The target is a polymerase nucleotidyl transferase domain-containing protein.

Target sequence: MKEINNIIKEFKVEVRELYGTRLKNIILYGSYARGEATDDSDIDMAVVLEGDISPGREIDRMIDIITKMNLKHNILISIYPVSEIDYLTLKSPLLMNVRKEGVPT

Starting nanobody, numbered sequentially along the chain: QVQLVESGGGLVQAGGSLRLSCAASGRTSSIYAMGWFRRAPGKEREFVATISWRDGKPFYTDSVKGRFTISRDHAKNTVSLQMNSLRPEDTAVYYCAALMVTEGRGPLVSYHYWGQGTRVTVSA

Backbone model:
Amino acid sequence: MKEINNIIKEFKVEVRELYGTRLKNIILYGSYARGEATDDSDIDMAVVLEGDISPGREIDRMIDIITKMNLKHNILISIYPVSEIDYLTLKSPLLMNVRKEGVPT
Amino acid sequence: QVQLVESGGGLVQAGGSLRLSCAASGRTSSIYAMGWFRRAPGKEREFVATISWRDGKPFYTDSVKGRFTISRDHAKNTVSLQMNSLRPEDTAVYYCAALMVTEGRGPLVSYHYWGQGTRVTVSA
């Protein structure tokens, strides 16, 4: 299992540069948040953004950051772009789990 | 819903070249990047190269820069890895991977789909 705290800090810096004040939070969830990760586990992160989003567009905007970080640190970043409103209010099973087990970064 | 099939592995002498290919089929419209990673016996996986699917921008790990070239054929949903100036330390099973939306879980993007691998052996 990789120690990921500095990697997450670096990722957050890159995403902050891209989005500025639109970036409201990055929430670590999944096996890393539960303390159950292995070397092949994804680093699951919800990227919470102010305003309306198009998930595909946000992924396209972040793809270079994700790819660079994966290669630099030999990791498996998995992202979930979500609006702040949806993060706070949407009753999907995924978001309910992110709110329950997630760790703000 | 995506299947990835690697080909092109084999045995080659140091200094030689191989070209790996990976064909994607199924629900390929959700692919955001494709790439190659490798696993040598007793070692963790190592990402080798990736290519962004929409703009074709390539990225490489430092140990292969200048020797390996990743390319895509967007129309055929294939990615290739041209491996030149091969070294014995490049010996590994090479896996194709796709960064794509995980169906049924919303707009989550992960490296969920991997191929079965193709073996590359580089002899001294």
């Amino acid at each position: 299992m990789k120690e990921i705290n500095n990697i997450i800090k670096e990722f957050k810096v890159e995403v902050r540069e891209l989005y500025g004040t639109r970036l409201k939070n990055i929430i670590l969830y999944g096996s890393y948040a539960r303390g159950e990760a292995t070397d092949d586990s994804d680093i699951d992160m919800a990227v919470v953004l102010e305003g309306d989003i198009s998930p595909g567009r946000e992924i396209d905007r972040m793809i270079d950051i994700i790819t660079k970080m994966n290669l630099k640190h030999n990791i498996l970043i998995s992202i979930y772009p979500v609006s702040e409103i949806d993060y706070l209010t949407l009753k999907s099973p995924l978001l309910m789990n992110v709110r329950k087990e997630g760790v703000p970064t | 819903q995506v299947q990835l099939v690697e080909s092109g592995g084999g045995l080659v002498q140091a200094g030689g070249s191989l070209r790996l290919s990976c064909a994607a089929s199924g629900r390929t419209s959700s692919i955001y990047a494709m790439g190659w990673f490798r696993r040598a016996p007793g070692k963790e996986r190592e990402f080798v190269a990736t290519i962004s699917w929409r703009d074709g921008k390539p990225f490489y790990t430092d140990s292969v820069k200048g020797r390996f070239t990743i390319s895509r054929d967007h129309a055929k949903n294939t990615v290739s890895l041209q491996m030149n100036s091969l070294r014995p330390e490049d010996t590994a099973v090479y896996y194709c991977a796709a960064l794509m939306v995980t169906e049924g879980r919303g707009p989550l993007v992960s490296y969920h789909y991997w191929g079965q691998g193709t073996r590359v052996t580089v002899s001294a």

Nothing here has been measured: all structures and effects on binding are computed predictions.

## Variant 1: Y111A

The starting nanobody is the first template. Its CDR3 residue Tyr111 rests against the target's Leu76, and Y111A cuts that side chain to a methyl group. Applied to the template, the edit is predicted to strongly disfavor binding. No reliable binding pose emerges, suggesting that this template depends on the ring to cover Leu76.

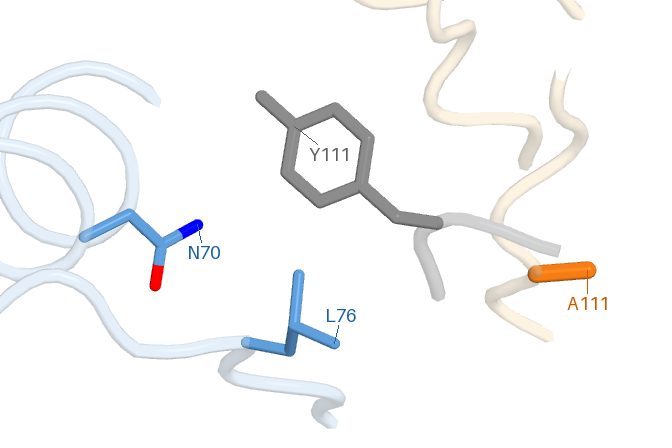
Y111A overlaid on the template's pose, with the old side chain gray, the new one orange, and target residues Asn70 and Leu76 blue. Here and below, any dashes link polar atoms that lie close in one sampled model; the text follows the consensus of the predictions, so the two can differ.

## Variant 2: P107I

P107I replaces a CDR3 proline that lies against the target's Pro55 and Tyr80. Once it is made, the binder is expected to grip more loosely than the template does. Ile107 trades Tyr80 for the target's Ile59, while the binder's Tyr32, Thr50 and Phe59 each lose a contact. The larger hydrophobic group may find its new partner at the expense of packing elsewhere.

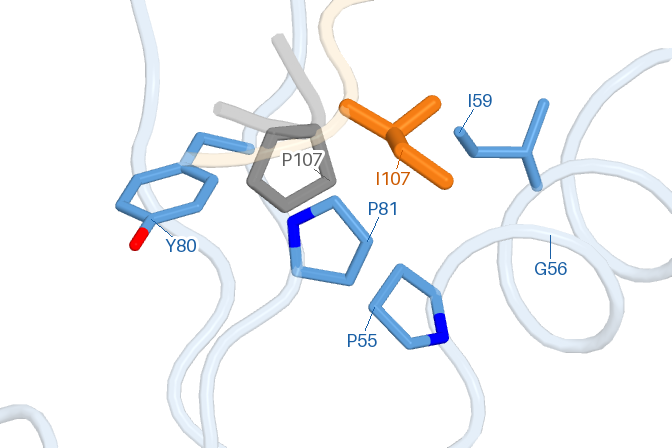
P107I beside target residues Pro55, Ile59 and Tyr80.

## Variant 3: V109K

Val109 in CDR3 touches the target's Ile59, and its backbone hydrogen-bonds to Ser78 and Ile79 in a target strand. For V109K, the computed result is much weaker binding. The complex cannot be modelled with confidence, perhaps because a long, charged side chain suits this hydrophobic site poorly.

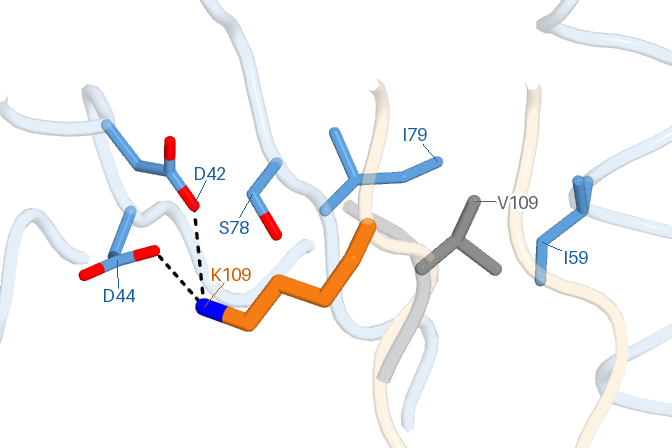
V109K among target residues Ile59, Ser78 and Ile79.

## Variant 4: S52R

S52R lengthens a CDR2 serine that only grazes Ile63 and Asp64 on a target helix. The edit is predicted to favor binding. Arg52 lies against Ile63 and forms a salt bridge with Asp64, although the binder's Phe59 loses touch with that aspartate. Arginine probably helps by offering both reach and a complementary charge. S52R is carried into the template.

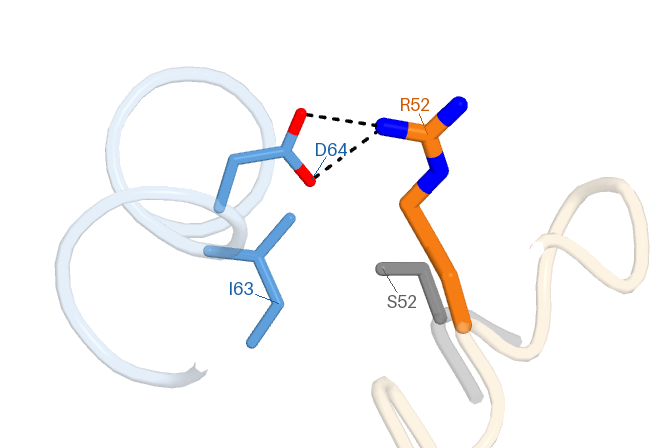
S52R with target residues Ile63 and Asp64.

## Variant 5: V109D

V109D puts a short acid in place of the valine between the target's Ile59 and its strand. With this edit, the modelled grip is far looser than the template's. No dependable pose is found. Burying a carboxylate against a hydrocarbon side chain is costly, and charge of either sign seems unwelcome here.

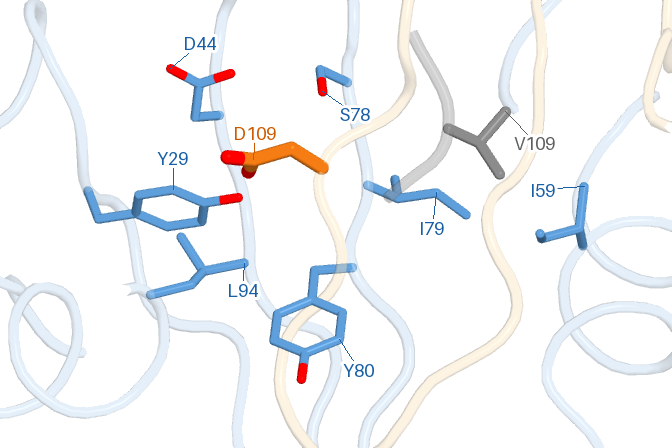
V109D overlaid on the template's pose, near target residues Asp44, Ile59 and Ile79.

## Variant 6: V109W

V109W gives the same position, beside the target's Ile59, a large aromatic ring. The calculation gives much weaker binding. Trp109 reaches the target's Ile59, Ile63, Ile66 and Ile79 and keeps the backbone bond to Ile79. However, the bond to Ser78 disappears, as do contacts made by the binder's Tyr32, Glu44 and Phe59. The added bulk appears to buy local packing by disturbing the wider fit.

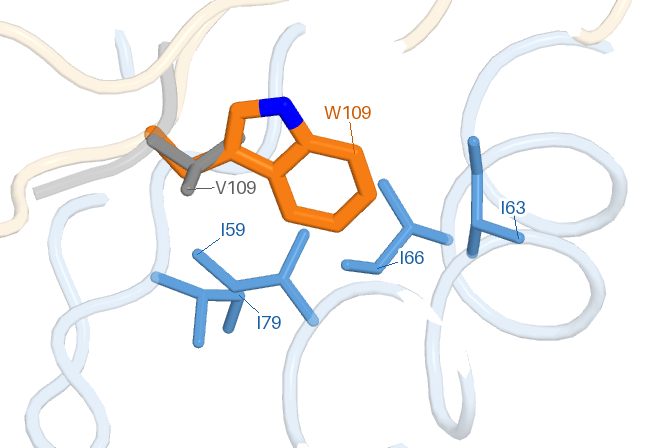
V109W among target residues Ile59, Ile63, Ile66 and Ile79.

## Variant 7: L108W

L108W enlarges the CDR3 leucine that leans on the target's Tyr80. Applied to the template, it heavily disfavors binding in the prediction. Trp108 merely brushes the target's Ile59, Tyr80 and Pro81, and the binder's Glu44 loses its salt bridge to the target's Lys2. The ring is probably too large to settle where leucine sits.

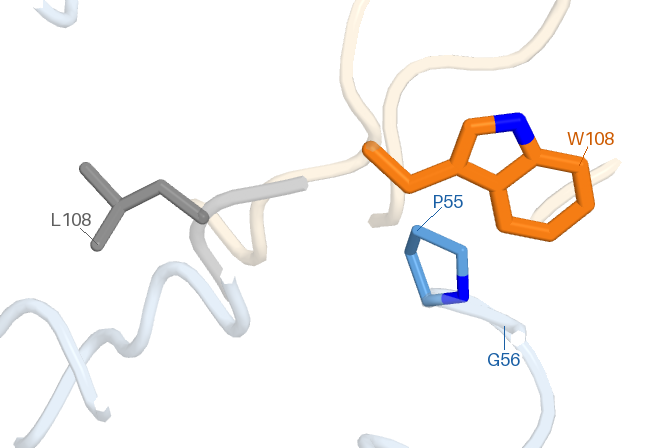
L108W, with the template overlaid on the new pose, near target residues Pro55 and Gly56.

## Variant 8: L108T

L108T exchanges that leucine, still against the target's Tyr80, for a smaller, polar residue. Once it is made, the binder is expected to grip more tightly than the template does. Thr108 makes only glancing contact with the target's Tyr29, Ser78, Ile79, Tyr80 and Leu94, while the binder's Phe59 regains the target's Asp64. A compact, β-branched side chain may let the binder seat better. L108T joins S52R in the template.

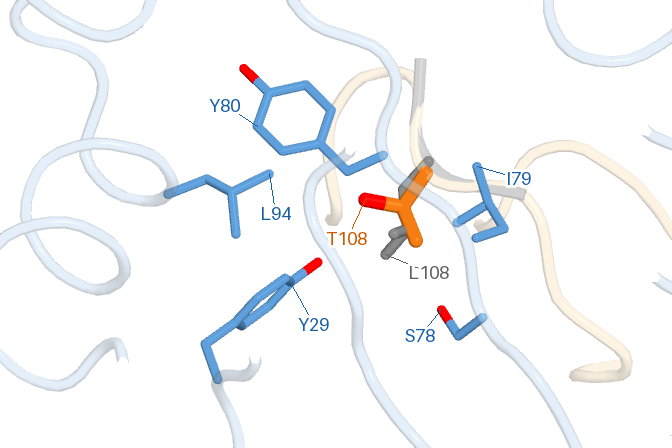
L108T with target residues Tyr29, Ser78, Ile79, Tyr80 and Leu94.

## Variant 9: F59H

Phe59 in CDR2 spreads across Asp64, Thr67, Lys68 and Leu71 of the target helix. Weaker binding is computed for F59H. His59 retains only Thr67 and Leu71, and the binder's Arg52 comes away from the target's Ile63. The smaller, more polar ring likely covers this helical face less well.

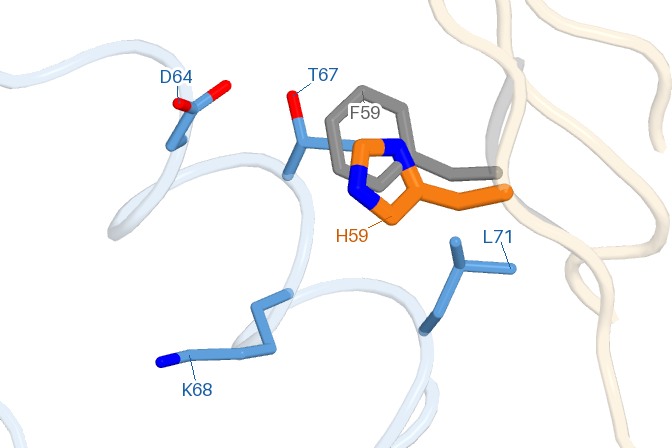
F59H facing target residues Asp64, Thr67, Lys68 and Leu71.

## Variant 10: R105K

R105K alters a CDR3 arginine that forms salt bridges with the target's Asp42 and Asp44. The edit is predicted to be binding-neutral. Lys105 makes neither bridge and only skims the target's Leu94, so these ion pairs may contribute little net stability. The template keeps arginine.

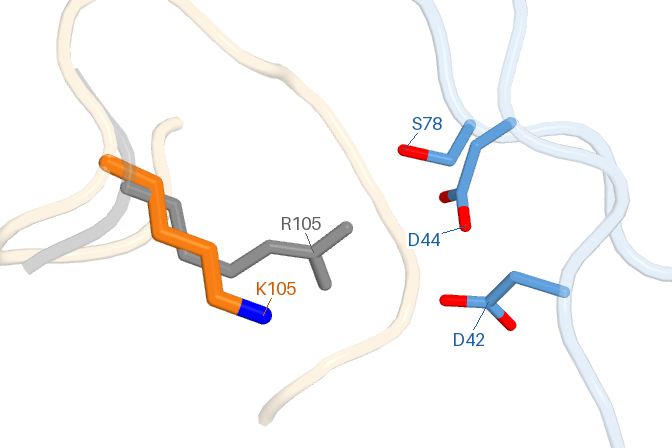
R105K near target residues Asp42, Asp44 and Ser78.

## Variant 11: T50Q

T50Q extends the CDR2 threonine that meets the target's Thr67. With it, the binder is expected to hold on about as tightly as the template. Gln50 preserves the contact and adds a hydrogen bond to Thr67, which may only repay the cost of taking the amide out of water. The edit is not kept.

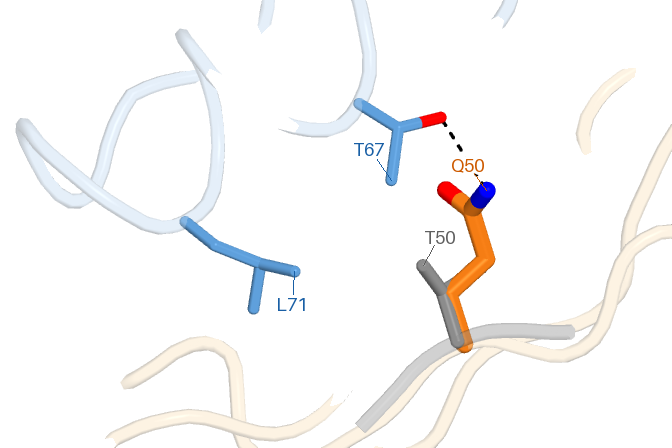
T50Q beside target residues Thr67 and Leu71.

## Variant 12: T108N

T108N substitutes an amide for the threonine that lightly touches the target around Tyr80 and Leu94. Computed binding is much weaker. The variant has no trustworthy pose to explain why. Since the two residues are similar in size, threonine's branched shape or methyl group may matter as well as its compactness.

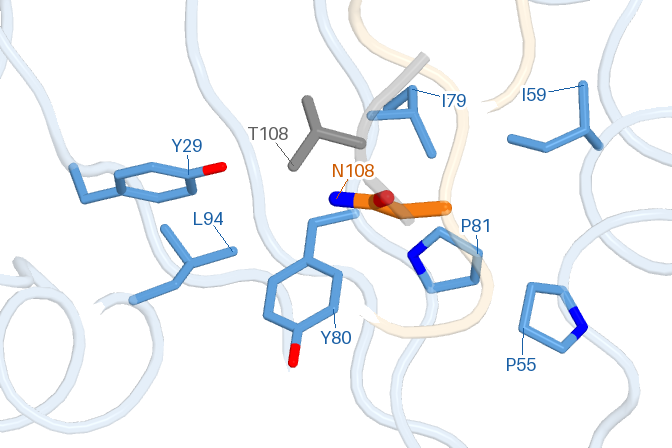
T108N overlaid on the template's pose, near target residues Tyr29, Tyr80 and Leu94.

## Variant 13: T50E

T50E places an acid where the binder's Thr50 meets the target's Thr67. Applied to the template, it is predicted to sharply disfavor binding. The binder cannot be placed reliably. Because the similarly shaped glutamine is tolerated, charge is the likely cause: the carboxylate could be partly buried against a helix that is already acidic.

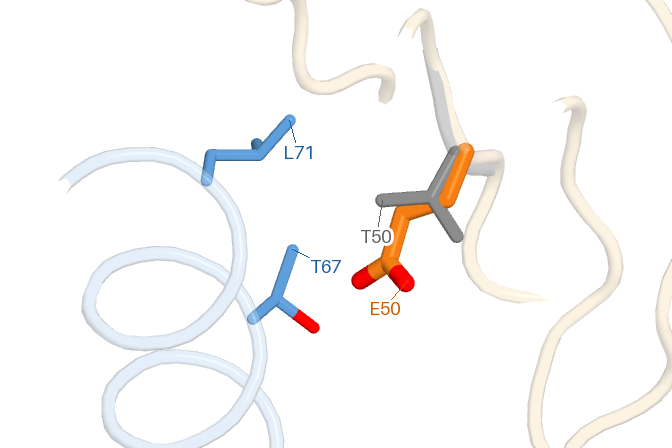
T50E overlaid on the template's pose, with target residues Thr67 and Leu71.

## Variant 14: K57A

K57A removes the CDR2 lysine that forms a salt bridge with the target's Asp64. Once it is made, the predicted grip is far looser than the template's. No convincing pose remains. This ion pair seems important even with the binder's Arg52 available to the same aspartate.

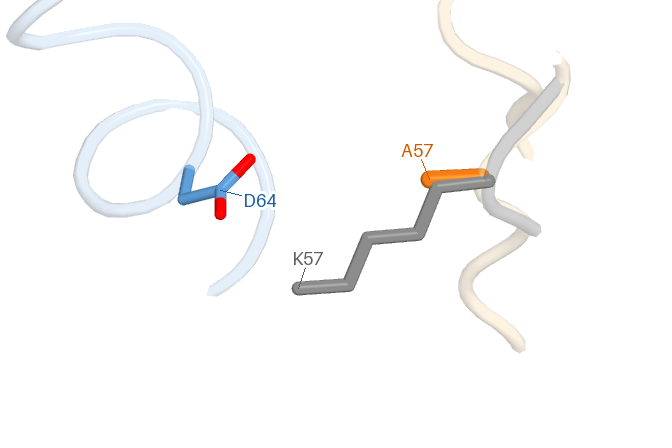
K57A overlaid on the template's pose, with target residue Asp64.

## Variant 15: Y32E

Tyr32 in CDR1 covers the target's Gly56, Ile59 and Asp60. For Y32E, the calculation gives much weaker binding. Glu32 keeps only the packing against Ile59 and brings its negative charge close to Asp60. Lost coverage and repulsion probably outweigh a new contact between the binder's Val109 and the target's Ile79.

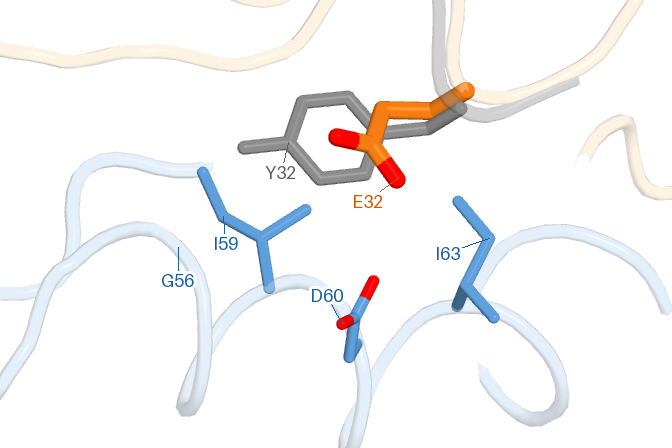
Y32E with target residues Gly56, Ile59, Asp60 and Ile63.

## Variant 16: P107N

P107N replaces the proline resting on the target's Pro55 and Tyr80 with a more flexible, polar residue. Applied to the template, it is predicted to favor binding. Asn107 has no persistent target contact, and the pose shifts. The binder's Tyr32 and Ala33 gain the target's Ile63, and its Phe47 gains packing against the target's Asn74. Meanwhile, Val109 gives up the target's Ile59 and the backbone bond to Ile79, and Ser110 leaves the target's Ser78. The benefit seems indirect: asparagine may let CDR3 rearrange, whereas isoleucine may hold it against the hydrophobic patch. P107N is carried forward.

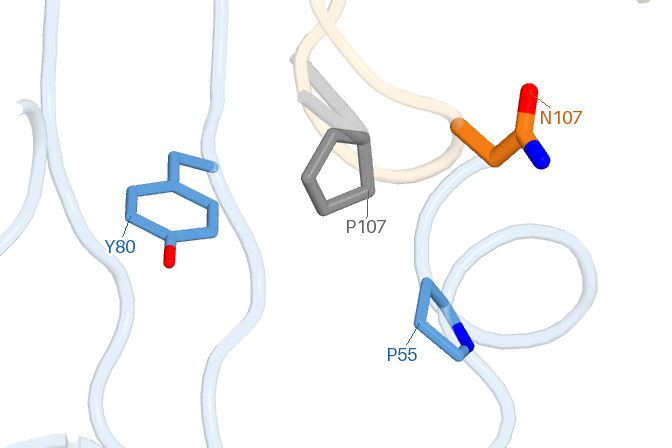
P107N with target residues Pro55 and Tyr80.

## Variant 17: Y111E

Y111E puts an acid in place of the binder's Tyr111, which now rests against the target's Asp42. Once it is made, the binder is expected to grip about as tightly as the template does. Glu111 only grazes the target's Asp42 and Ser78. The contrast with Y111A probably reflects the changed template: the binder's His112 now lies against the target's Leu76, so the tyrosine ring may no longer be needed to cover it. The edit is not kept.

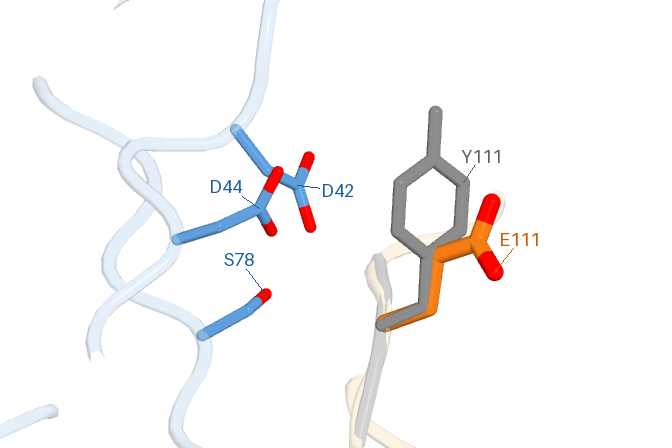
Y111E near target residues Asp42, Asp44 and Ser78.

## The resulting design

The best design combines S52R, L108T and P107N, and its predicted binding is far stronger than the starting nanobody's.

Final sequence: QVQLVESGGGLVQAGGSLRLSCAASGRTSSIYAMGWFRRAPGKEREFVATIRWRDGKPFYTDSVKGRFTISRDHAKNTVSLQMNSLRPEDTAVYYCAALMVTEGRGNTVSYHYWGQGTRVTVSA

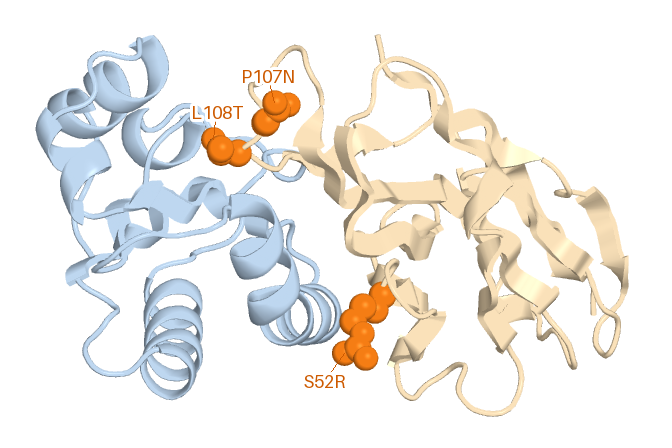
The final complex, with the target pale blue, the binder pale orange, and side chains that differ from the start as orange spheres.

## What the target wants

Along the target helix, the predictions favor positive charge flanked by aromatic rings. The binder's Arg52 and Lys57 pair with the target's Asp64, and its Arg54 with the target's Asp60. Binder residues Tyr32 and Phe59 cover the helix on either side, while position 50 suits a neutral threonine or glutamine.

The framework contributes too, though no variant tests it. Its Arg39 and Arg45 pair with the target's Asp40, and its Phe47 and Trp114 cover the target's Leu76.

In CDR3, the predictions favor modest side chains: asparagine at 107, threonine at 108 and valine at 109. In the final pose, the latter two meet the target's Tyr80, and the binder's Ser110 supplies the backbone pairing with the target's Ile79. Position 111 seems to need its ring only while it faces the target's Leu76.

The changes to avoid are acids at binder positions 32 and 50, loss of Lys57, histidine at 59, isoleucine at 107, tryptophan or asparagine at 108, and charge or great bulk at 109.